User: The target is the phage gp6-like head-tail connector protein from Olivibacter sp. LS-1.

Target sequence: MYCNHRTYGMTVKVIEDVSSEPVSLAEVKKYMEVDFDDWDDVLNGLIKTMRSVAEKYCNLSLKPKKLSVSWKSIGDQPELPYGPVDEDSVTPTGTITANTEYTYDTGYELEEVPEEAKTAIKEMVHQAFDNRGDKTYDPNDIPPVAKMYLDRISRNLWL

Starting minibinder sequence: SDDLTEEELEKRFRKALNRAIKYRELYKKNKGGDMAEYIKETFEYRLNKAIKYLIKLIKKRLQ

Modelled complex:
């Protein structure tokens, strides 16, 4: 007799989010010592991208979002991804079952966004900007200083 | 599920509303600052959630 107790087949979707960023353009320009506006559109794009990279690395939401999640198979009860989760917002309520879509609110309130996350994003934007002409640069390869900050706040799921 | 109780809908409505009020006050403190647009958008995000729960609550009370 075969018994499959593994939770697997997770799918996550963003249902709603705040469209702007918890790290301002002004903060990034100050960090990089940039005092001109020519690159503002590029920097805004990089801020959005690096916030997303940091979120995936940490398993966190760095701004308010509504997510949905489902699993193909449920063994042990899973944790909801991309915390911090507002447990009161989870719909439907109760035990998580396979092939059911669960929606929930997640993400830090602005005053609670970890400073480590903001500093890491600024460093990641700086490095990506400095390397914007380098075809070998991998924006998903988090710089060591930024990784050090993100490791302090990462929300790891374990088996 | 779609079948949240009236009590649960009230709780979610009040939580969302209280969060929106906090962001409105934060906006007043930070008007004209670097984060003002983010704060305003987040206020609108939280307010819209409160409105959605209020509509569901009203519909449930009319059943």
């Amino acid at each position: 007799m075969y018994c499959n107790h593994r939770t697997y087949g997770m799918t996550v979707k963003v249902i709603e989010d705040v469209s702007s960023e918890p790290v301002s353009l002004a903060e990034v320009k100050k960090y990089m010592e940039v005092d001109f506006d020519d690159w503002d559109d590029v920097l805004n794009g990089l801020i959005k991208t690096m916030r997303s990279v940091a979120e995936k690395y940490c398993n966190l939401s760095l701004k308010p979002k509504k997510l949905s999640v489902s699993w193909k198979s449920i063994g042990d009860q899973p944790e909801l991804p991309y915390g911090p989760v507002d447990e009161d917002s989870v719909t439907p309520t109760g035990t998580i079952t396979a092939n059911t879509e669960y929606t929930y609110d997640t993400g830090y309130e602005l005053e609670e966004v970890p400073e480590e996350a903001k500093t890491a994003i600024k460093e990641m934007v700086h490095q990506a900007f400095d390397n914007r002409g380098d075809k070998t640069y991998d924006p998903n390869d988090i710089p060591p200083v930024a990784k050090m900050y993100l490791d302090r706040i990462s929300r790891n799921l374990w088996l | 599920s779609d079948d949240l109780t009236e009590e649960e809908l009230e709780k979610r409505f009040r939580k969302a509303l209280n969060r929106a009020i906090k962001y409105r006050e934060l906006y007043k403190k930070n008007k004209g600052g670097d984060m003002a647009e983010y704060i305003k958008e987040t206020f609108e995000y939280r307010l819209n959630k409160a409105i959605k729960y209020l509509i569901k609550l009203i519909k449930k009370r009319l059943q």

Reply: All structures and effects on binding described here come from computational prediction, not laboratory measurement.

User: Does the binder replacement R46Y bring about stronger binding than the starting design?

Reply: No, predicted binding weakens greatly. R46, on the binder's second helix, forms a salt bridge with target E109, and with tyrosine there the binder has no reliable placement. The large phenol ring may fit poorly beside that acid. The starting design remains the current lead.

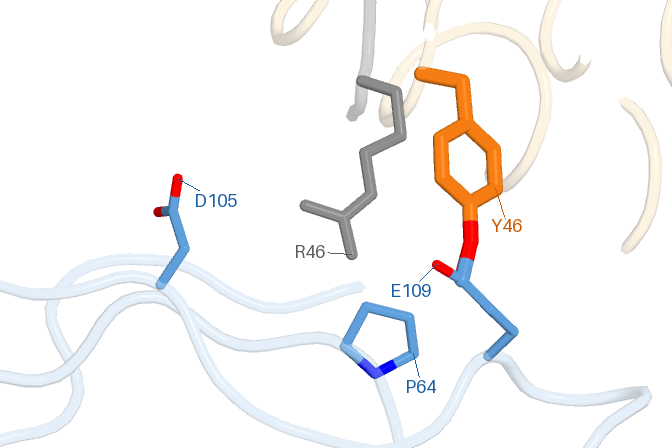
R46Y is shown with the old side chain in gray, the new one in orange, and target P64, D105 and E109 in blue. These views use one predicted model apiece and draw its polar contacts as dashes; the text goes by what most predictions agree on, which may be fewer bonds.

User: Does Y23F tend to improve or spoil binding?

Reply: It is predicted to spoil it badly. Y23, on the binder's first helix, hydrogen bonds to target E109 and the backbone of target L110. Phenylalanine keeps the ring but lacks the hydroxyl, and no convincing complex emerges, which suggests those bonds help anchor the binder. Y23 stays.

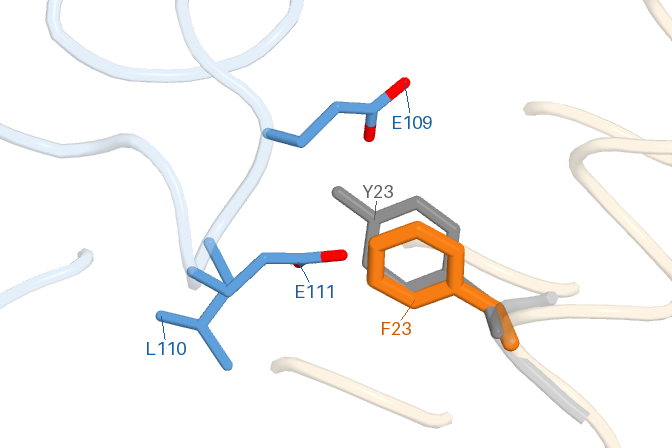
Y23F is shown with target E109, L110 and E111.

User: What is the expected affinity change for R14E?

Reply: An increase, making this variant the current lead. The replacement reverses a charge on the first helix, but neither side chain keeps a stable contact with the target. Elsewhere, binder Y23 now rests against target E109. Any benefit seems indirect, as contacts at position 14 do not explain it.

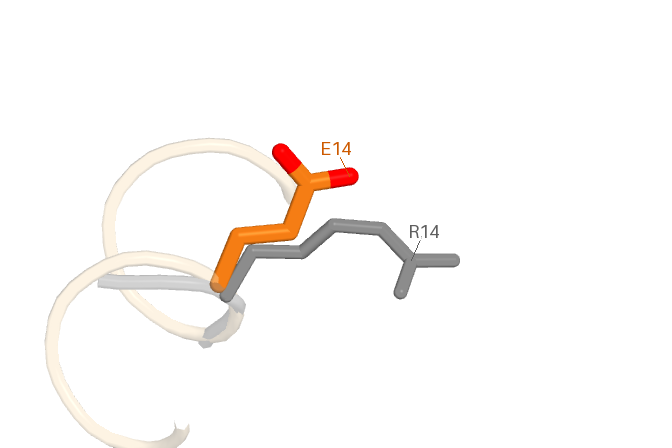
R14E is shown with no target residue near enough to be drawn.

User: I need a binder at least as good as the current lead. Does R12K/Y23F clear that bar?

Reply: No, it is predicted to fall far short. R12, on the binder's first helix, hydrogen bonds to target T91 and the backbone of target D88, S89 and V90. Lysine cannot spread its hydrogen bonds as widely as arginine, and the variant has no dependable bound position. However, Y23F is already very damaging alone, so the effect of R12K is unclear. Neither is kept.

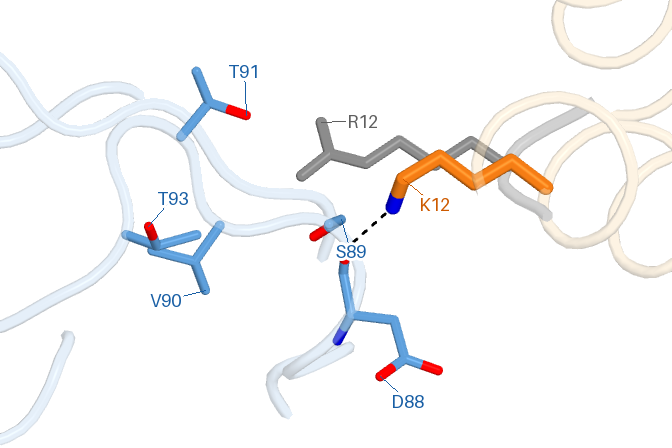
R12K is shown with target D88, S89, V90, T91 and T93.

User: Does Y45F give stronger binding than the current lead?

Reply: No, modelled binding is about the same. Y45, on the binder's second helix, lies against target E16, D17, V18, P64 and K65 and hydrogen bonds to the backbone of target K66. Phenylalanine keeps that packing without the bond, while binder M35, T42 and R46 lose some packing. The ring appears to matter more than the hydroxyl. The replacement is not adopted.

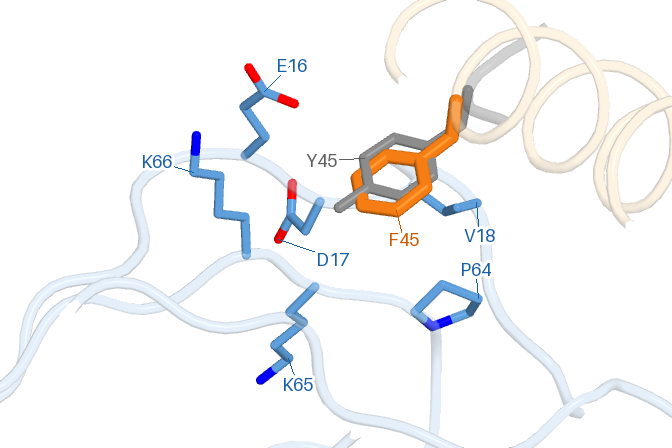
Y45F is shown with target E16, D17, V18, P64, K65 and K66.

User: Is K15R likely to improve or spoil binding?

Reply: It is predicted to spoil it severely, so K15 stays. This lysine on the binder's first helix forms salt bridges with target D86 and D88. Arginine keeps both, and its packing shifts from D86 to D88. So small a change in contacts does not account for so large a loss.

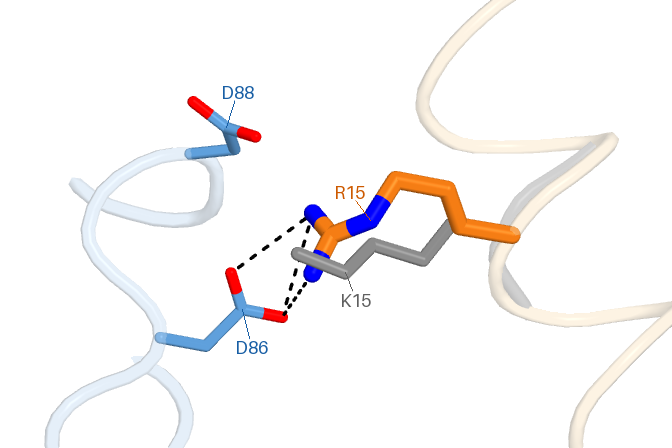
K15R is shown with target D86 and D88.

User: What affinity change is expected for D3N/E37N?

Reply: A predicted increase, and both replacements join R14E in the current lead. Binder D3, in the opening loop, only grazes target T91, P92 and T93, and N3 has no lasting contact. Position 37, on the binder's second helix, has none before or after. Removing two negative charges may suit this acidic target surface, but neither replacement can be credited separately.

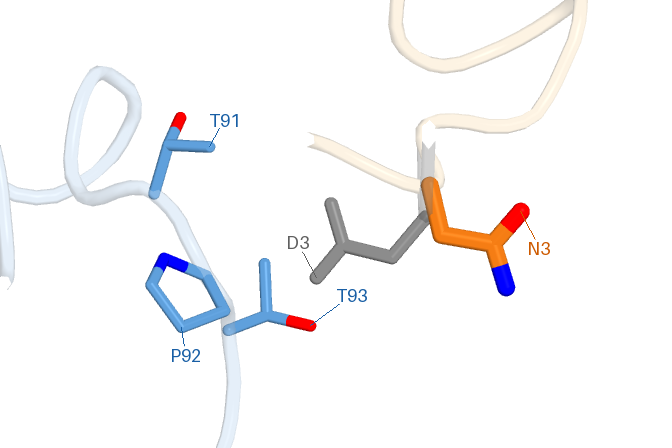
D3N is shown with target T91, P92 and T93.

User: I need to at least match the current lead. Does T42V manage that?

Reply: Yes, it roughly matches it in the prediction, though it is not carried forward. T42, on the binder's second helix, touches target V18, whereas the similarly sized, nonpolar valine touches target P64. Binder K22 gains a salt bridge to target E111 and binder E41 a hydrogen bond to the backbone of target S19, while binder Y38 loses contact with target V18. These shifts may offset one another.

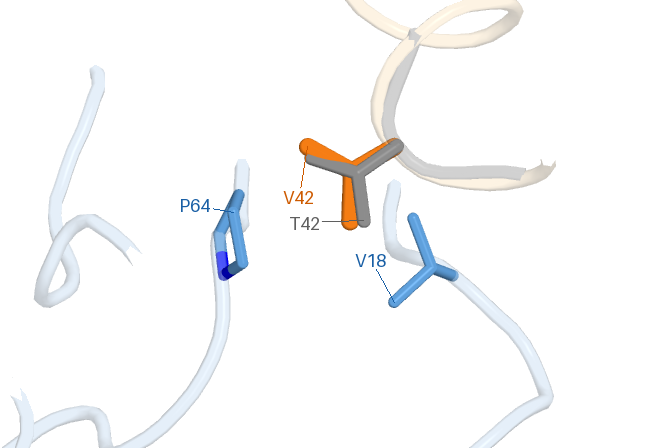
T42V is shown with target V18 and P64.

User: Does Y45F strengthen binding now that the current lead includes D3N/E37N?

Reply: No, computed binding stays about level, and Y45 is retained. The ring again covers the same target patch and gives up the hydrogen bond to the backbone of target K66. Binder R46 also loses its contact with target P64, at no evident cost.

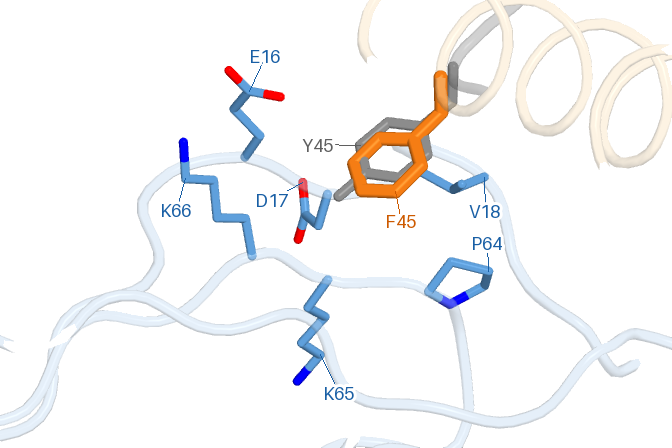
Y45F is shown beside target E16, D17, V18, P64, K65 and K66.

User: Does E41D/Y45H tend to improve or spoil binding?

Reply: It seems to do neither in the prediction, so the current lead stands. E41, on the binder's second helix, hydrogen bonds to S19 and S20 in a target loop. The shorter aspartate keeps those bonds but loses one to the S20 backbone. Binder H45 still lies against target E16, D17 and V18, but no longer reaches P64, K65 or K66, and binder K22 gains a salt bridge with target E111. A smaller acid and a smaller ring appear adequate, at least together.

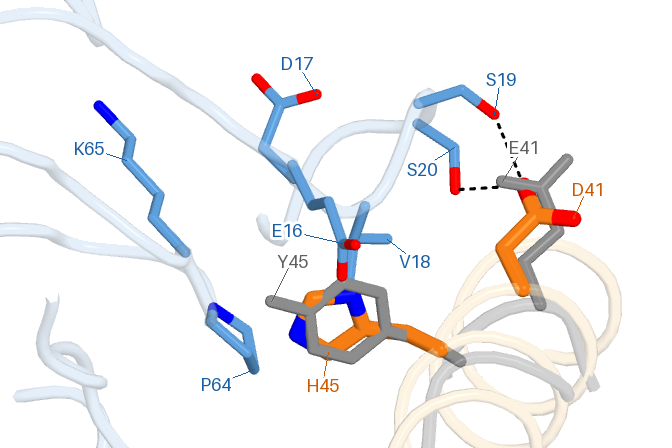
E41D/Y45H is shown with target E16, D17, V18, S19, S20, P64 and K65.

User: What is the expected affinity change for R12D/E41Y?

Reply: A large decrease, with no trustworthy bound arrangement predicted. Binder R12 donates hydrogen bonds to the target backbone from D88 to V90, which a short, negative aspartate cannot do. Tyrosine at binder position 41 puts a bulky ring where a carboxylate meets target S19 and S20. Either change or both could be responsible, and neither is kept.

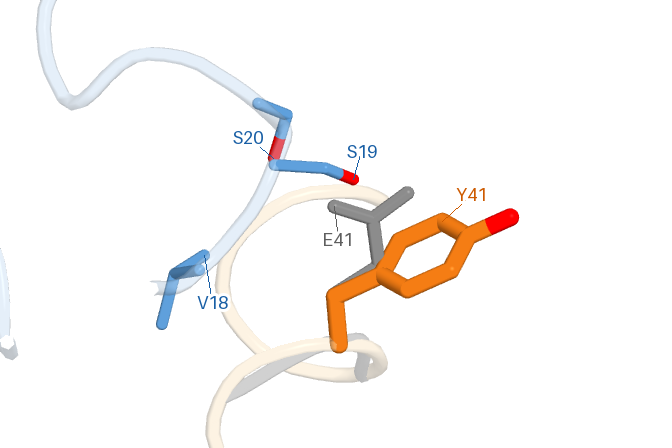
E41Y is shown with target V18, S19 and S20, with the variant overlaid on the earlier design's pose.

User: I need nothing weaker than the current lead. Does Y38R/K49M clear that bar?

Reply: No, its predicted binding falls far short. Both positions are on the binder's second helix. Y38 nestles among target V18, S20, E21, P22, K63 and L110. Arginine keeps only the packing with S20 and L110, though it adds a hydrogen bond to the backbone of target P22 and a salt bridge to target E27. Binder K49 pairs with target E16 and D105, whereas neutral methionine merely touches D105.

Binder D34 and M35 also lose packing, while binder Y23 gains a hydrogen bond to target E111. The new polar contacts apparently cannot make up for the losses, though the blame cannot be divided between the replacements. Both are dropped.

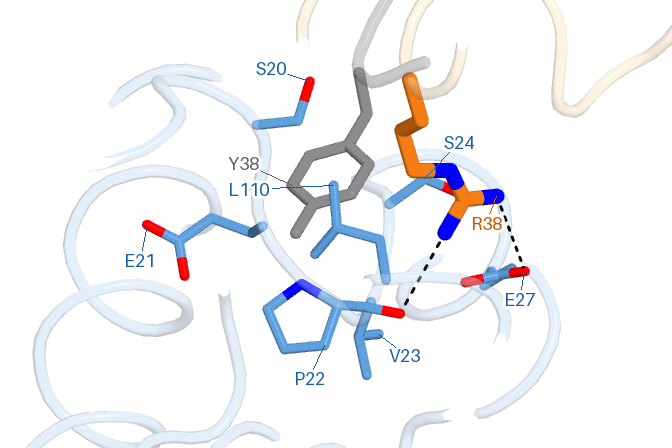
Y38R is shown with target S20, E21, P22, V23, S24, E27 and L110.

User: Does Y45R bring about stronger binding than the current lead?

Reply: No, modelled binding weakens sharply, and Y45 stays. The tyrosine covers the patch around target V18 and P64, while the arginine variant cannot be placed with confidence. Since phenylalanine is tolerated, as is histidine alongside E41D, this patch probably needs a flat ring more than a flexible positive side chain, despite the nearby acids.

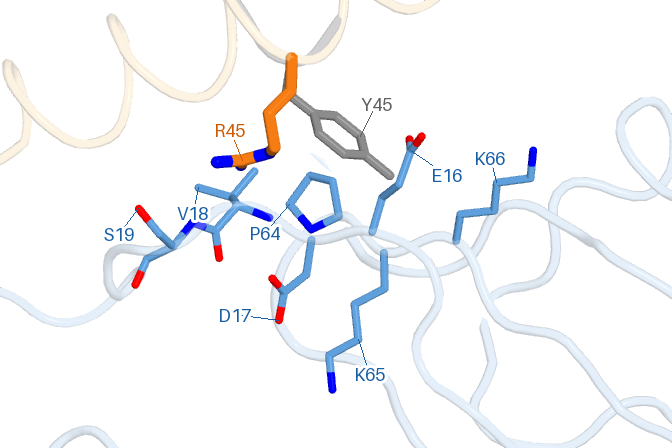
Y45R is overlaid on the earlier design's pose, with target E16, D17, V18, S19, P64, K65 and K66.

User: Would R46H tend to improve or spoil binding?

Reply: It is predicted to improve it, and this variant becomes the current lead. Binder R46 touches target P64 and forms a salt bridge with target E109, and histidine trades these for a hydrogen bond to E109. Binder Y23 gains packing against target L110, while binder R12 loses its bond to the backbone of target S89 and binder K49 its packing against target D105. The salt bridge thus seems dispensable, and a compact polar ring may fit where the larger tyrosine does not.

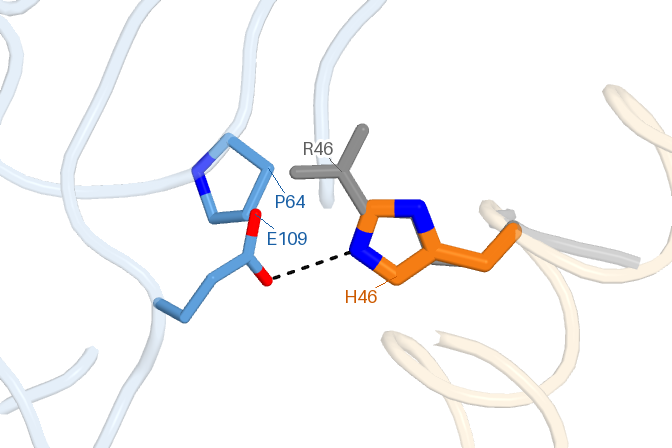
R46H is shown with target P64 and E109.

User: What affinity change is expected for Y45F with H46 in place?

Reply: None to speak of is predicted, and the current lead is unchanged. Phenylalanine preserves the ring's packing and loses the bond to the backbone of target K66. Binder R12 regains its bond to the backbone of target S89, and binder K49 its packing against target D105, without a clear net benefit.

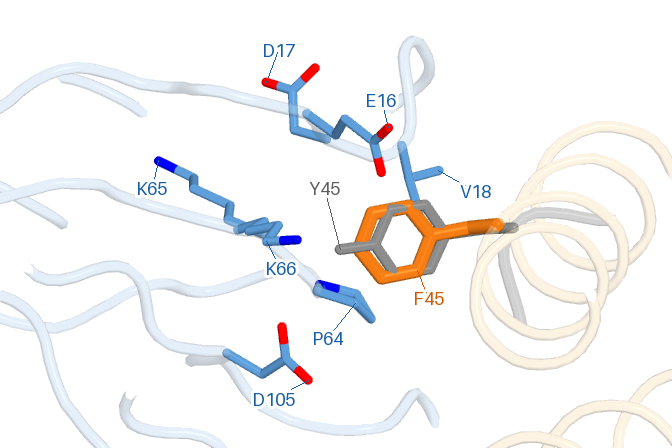
Y45F is shown with target E16, D17, V18, P64, K65, K66 and D105.

User: I need a binder at least as good as the current lead. Does E41S qualify?

Reply: No, it is predicted to fall far short, so E41 stays. The glutamate hydrogen bonds to target S19 and S20, and with serine the binder finds no reliable position. Given that aspartate is tolerated alongside Y45H, this target loop may need a carboxylate, or more reach than serine offers.

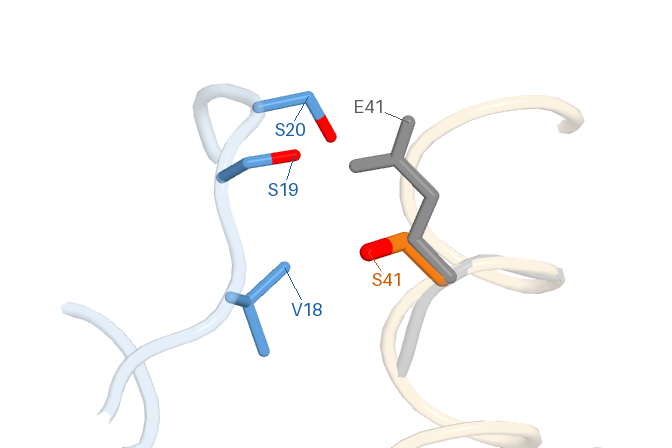
E41S is overlaid on the earlier design's pose, with target V18, S19 and S20.

User: Which design is best overall, and what does this target want from a binder?

Reply: The best carries D3N/R14E/E37N/R46H. It is predicted to bind far better than the starting design, with a confidently modelled interface.

Final sequence: SDNLTEEELEKRFEKALNRAIKYRELYKKNKGGDMANYIKETFEYHLNKAIKYLIKLIKKRLQ

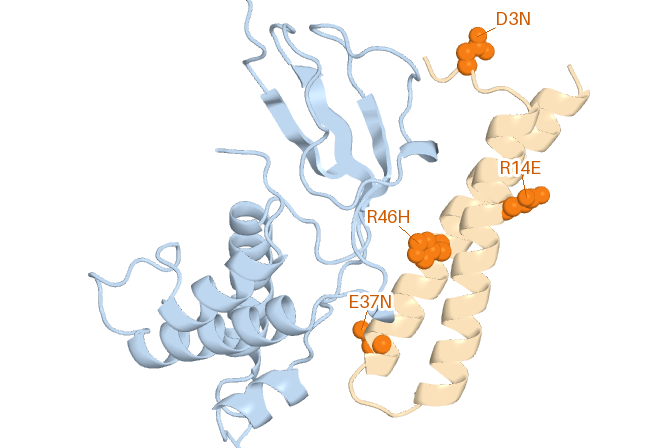
The final complex is shown with the target in pale blue, the binder in pale orange, and the D3N/R14E/E37N/R46H side chains as orange spheres.

On the binder's first helix, the predictions favor hydrogen bond donors and positive charges: R12 for the target backbone at D88 and V90, K15 for target D86 and D88, and R19 for target E109. Binder Y23 appears to need its hydroxyl for target E109 and L110.

On the binder's second helix, they favor an acid at 41 for the target's loop serines, an aromatic ring at 45 over target V18 and P64, and histidine at 46 facing target E109. Position 42 accepts threonine or valine. Binder M35, Y38 and I39 supply packing around target L110, while binder K49 and K52 pair with target D105 and E16 respectively, although none of these is varied alone. Away from the main contacts, R14E and D3N/E37N are favored, but they shift charge in opposite directions, so no simple net charge rule follows.

The predictions argue against K15R, Y23F, E41S, Y45R and R46Y individually, and against R12D/E41Y and Y38R/K49M as pairs. They favor judging even a conservative replacement by its site, since removing a tyrosine hydroxyl costs little at binder position 45 and a great deal at 23.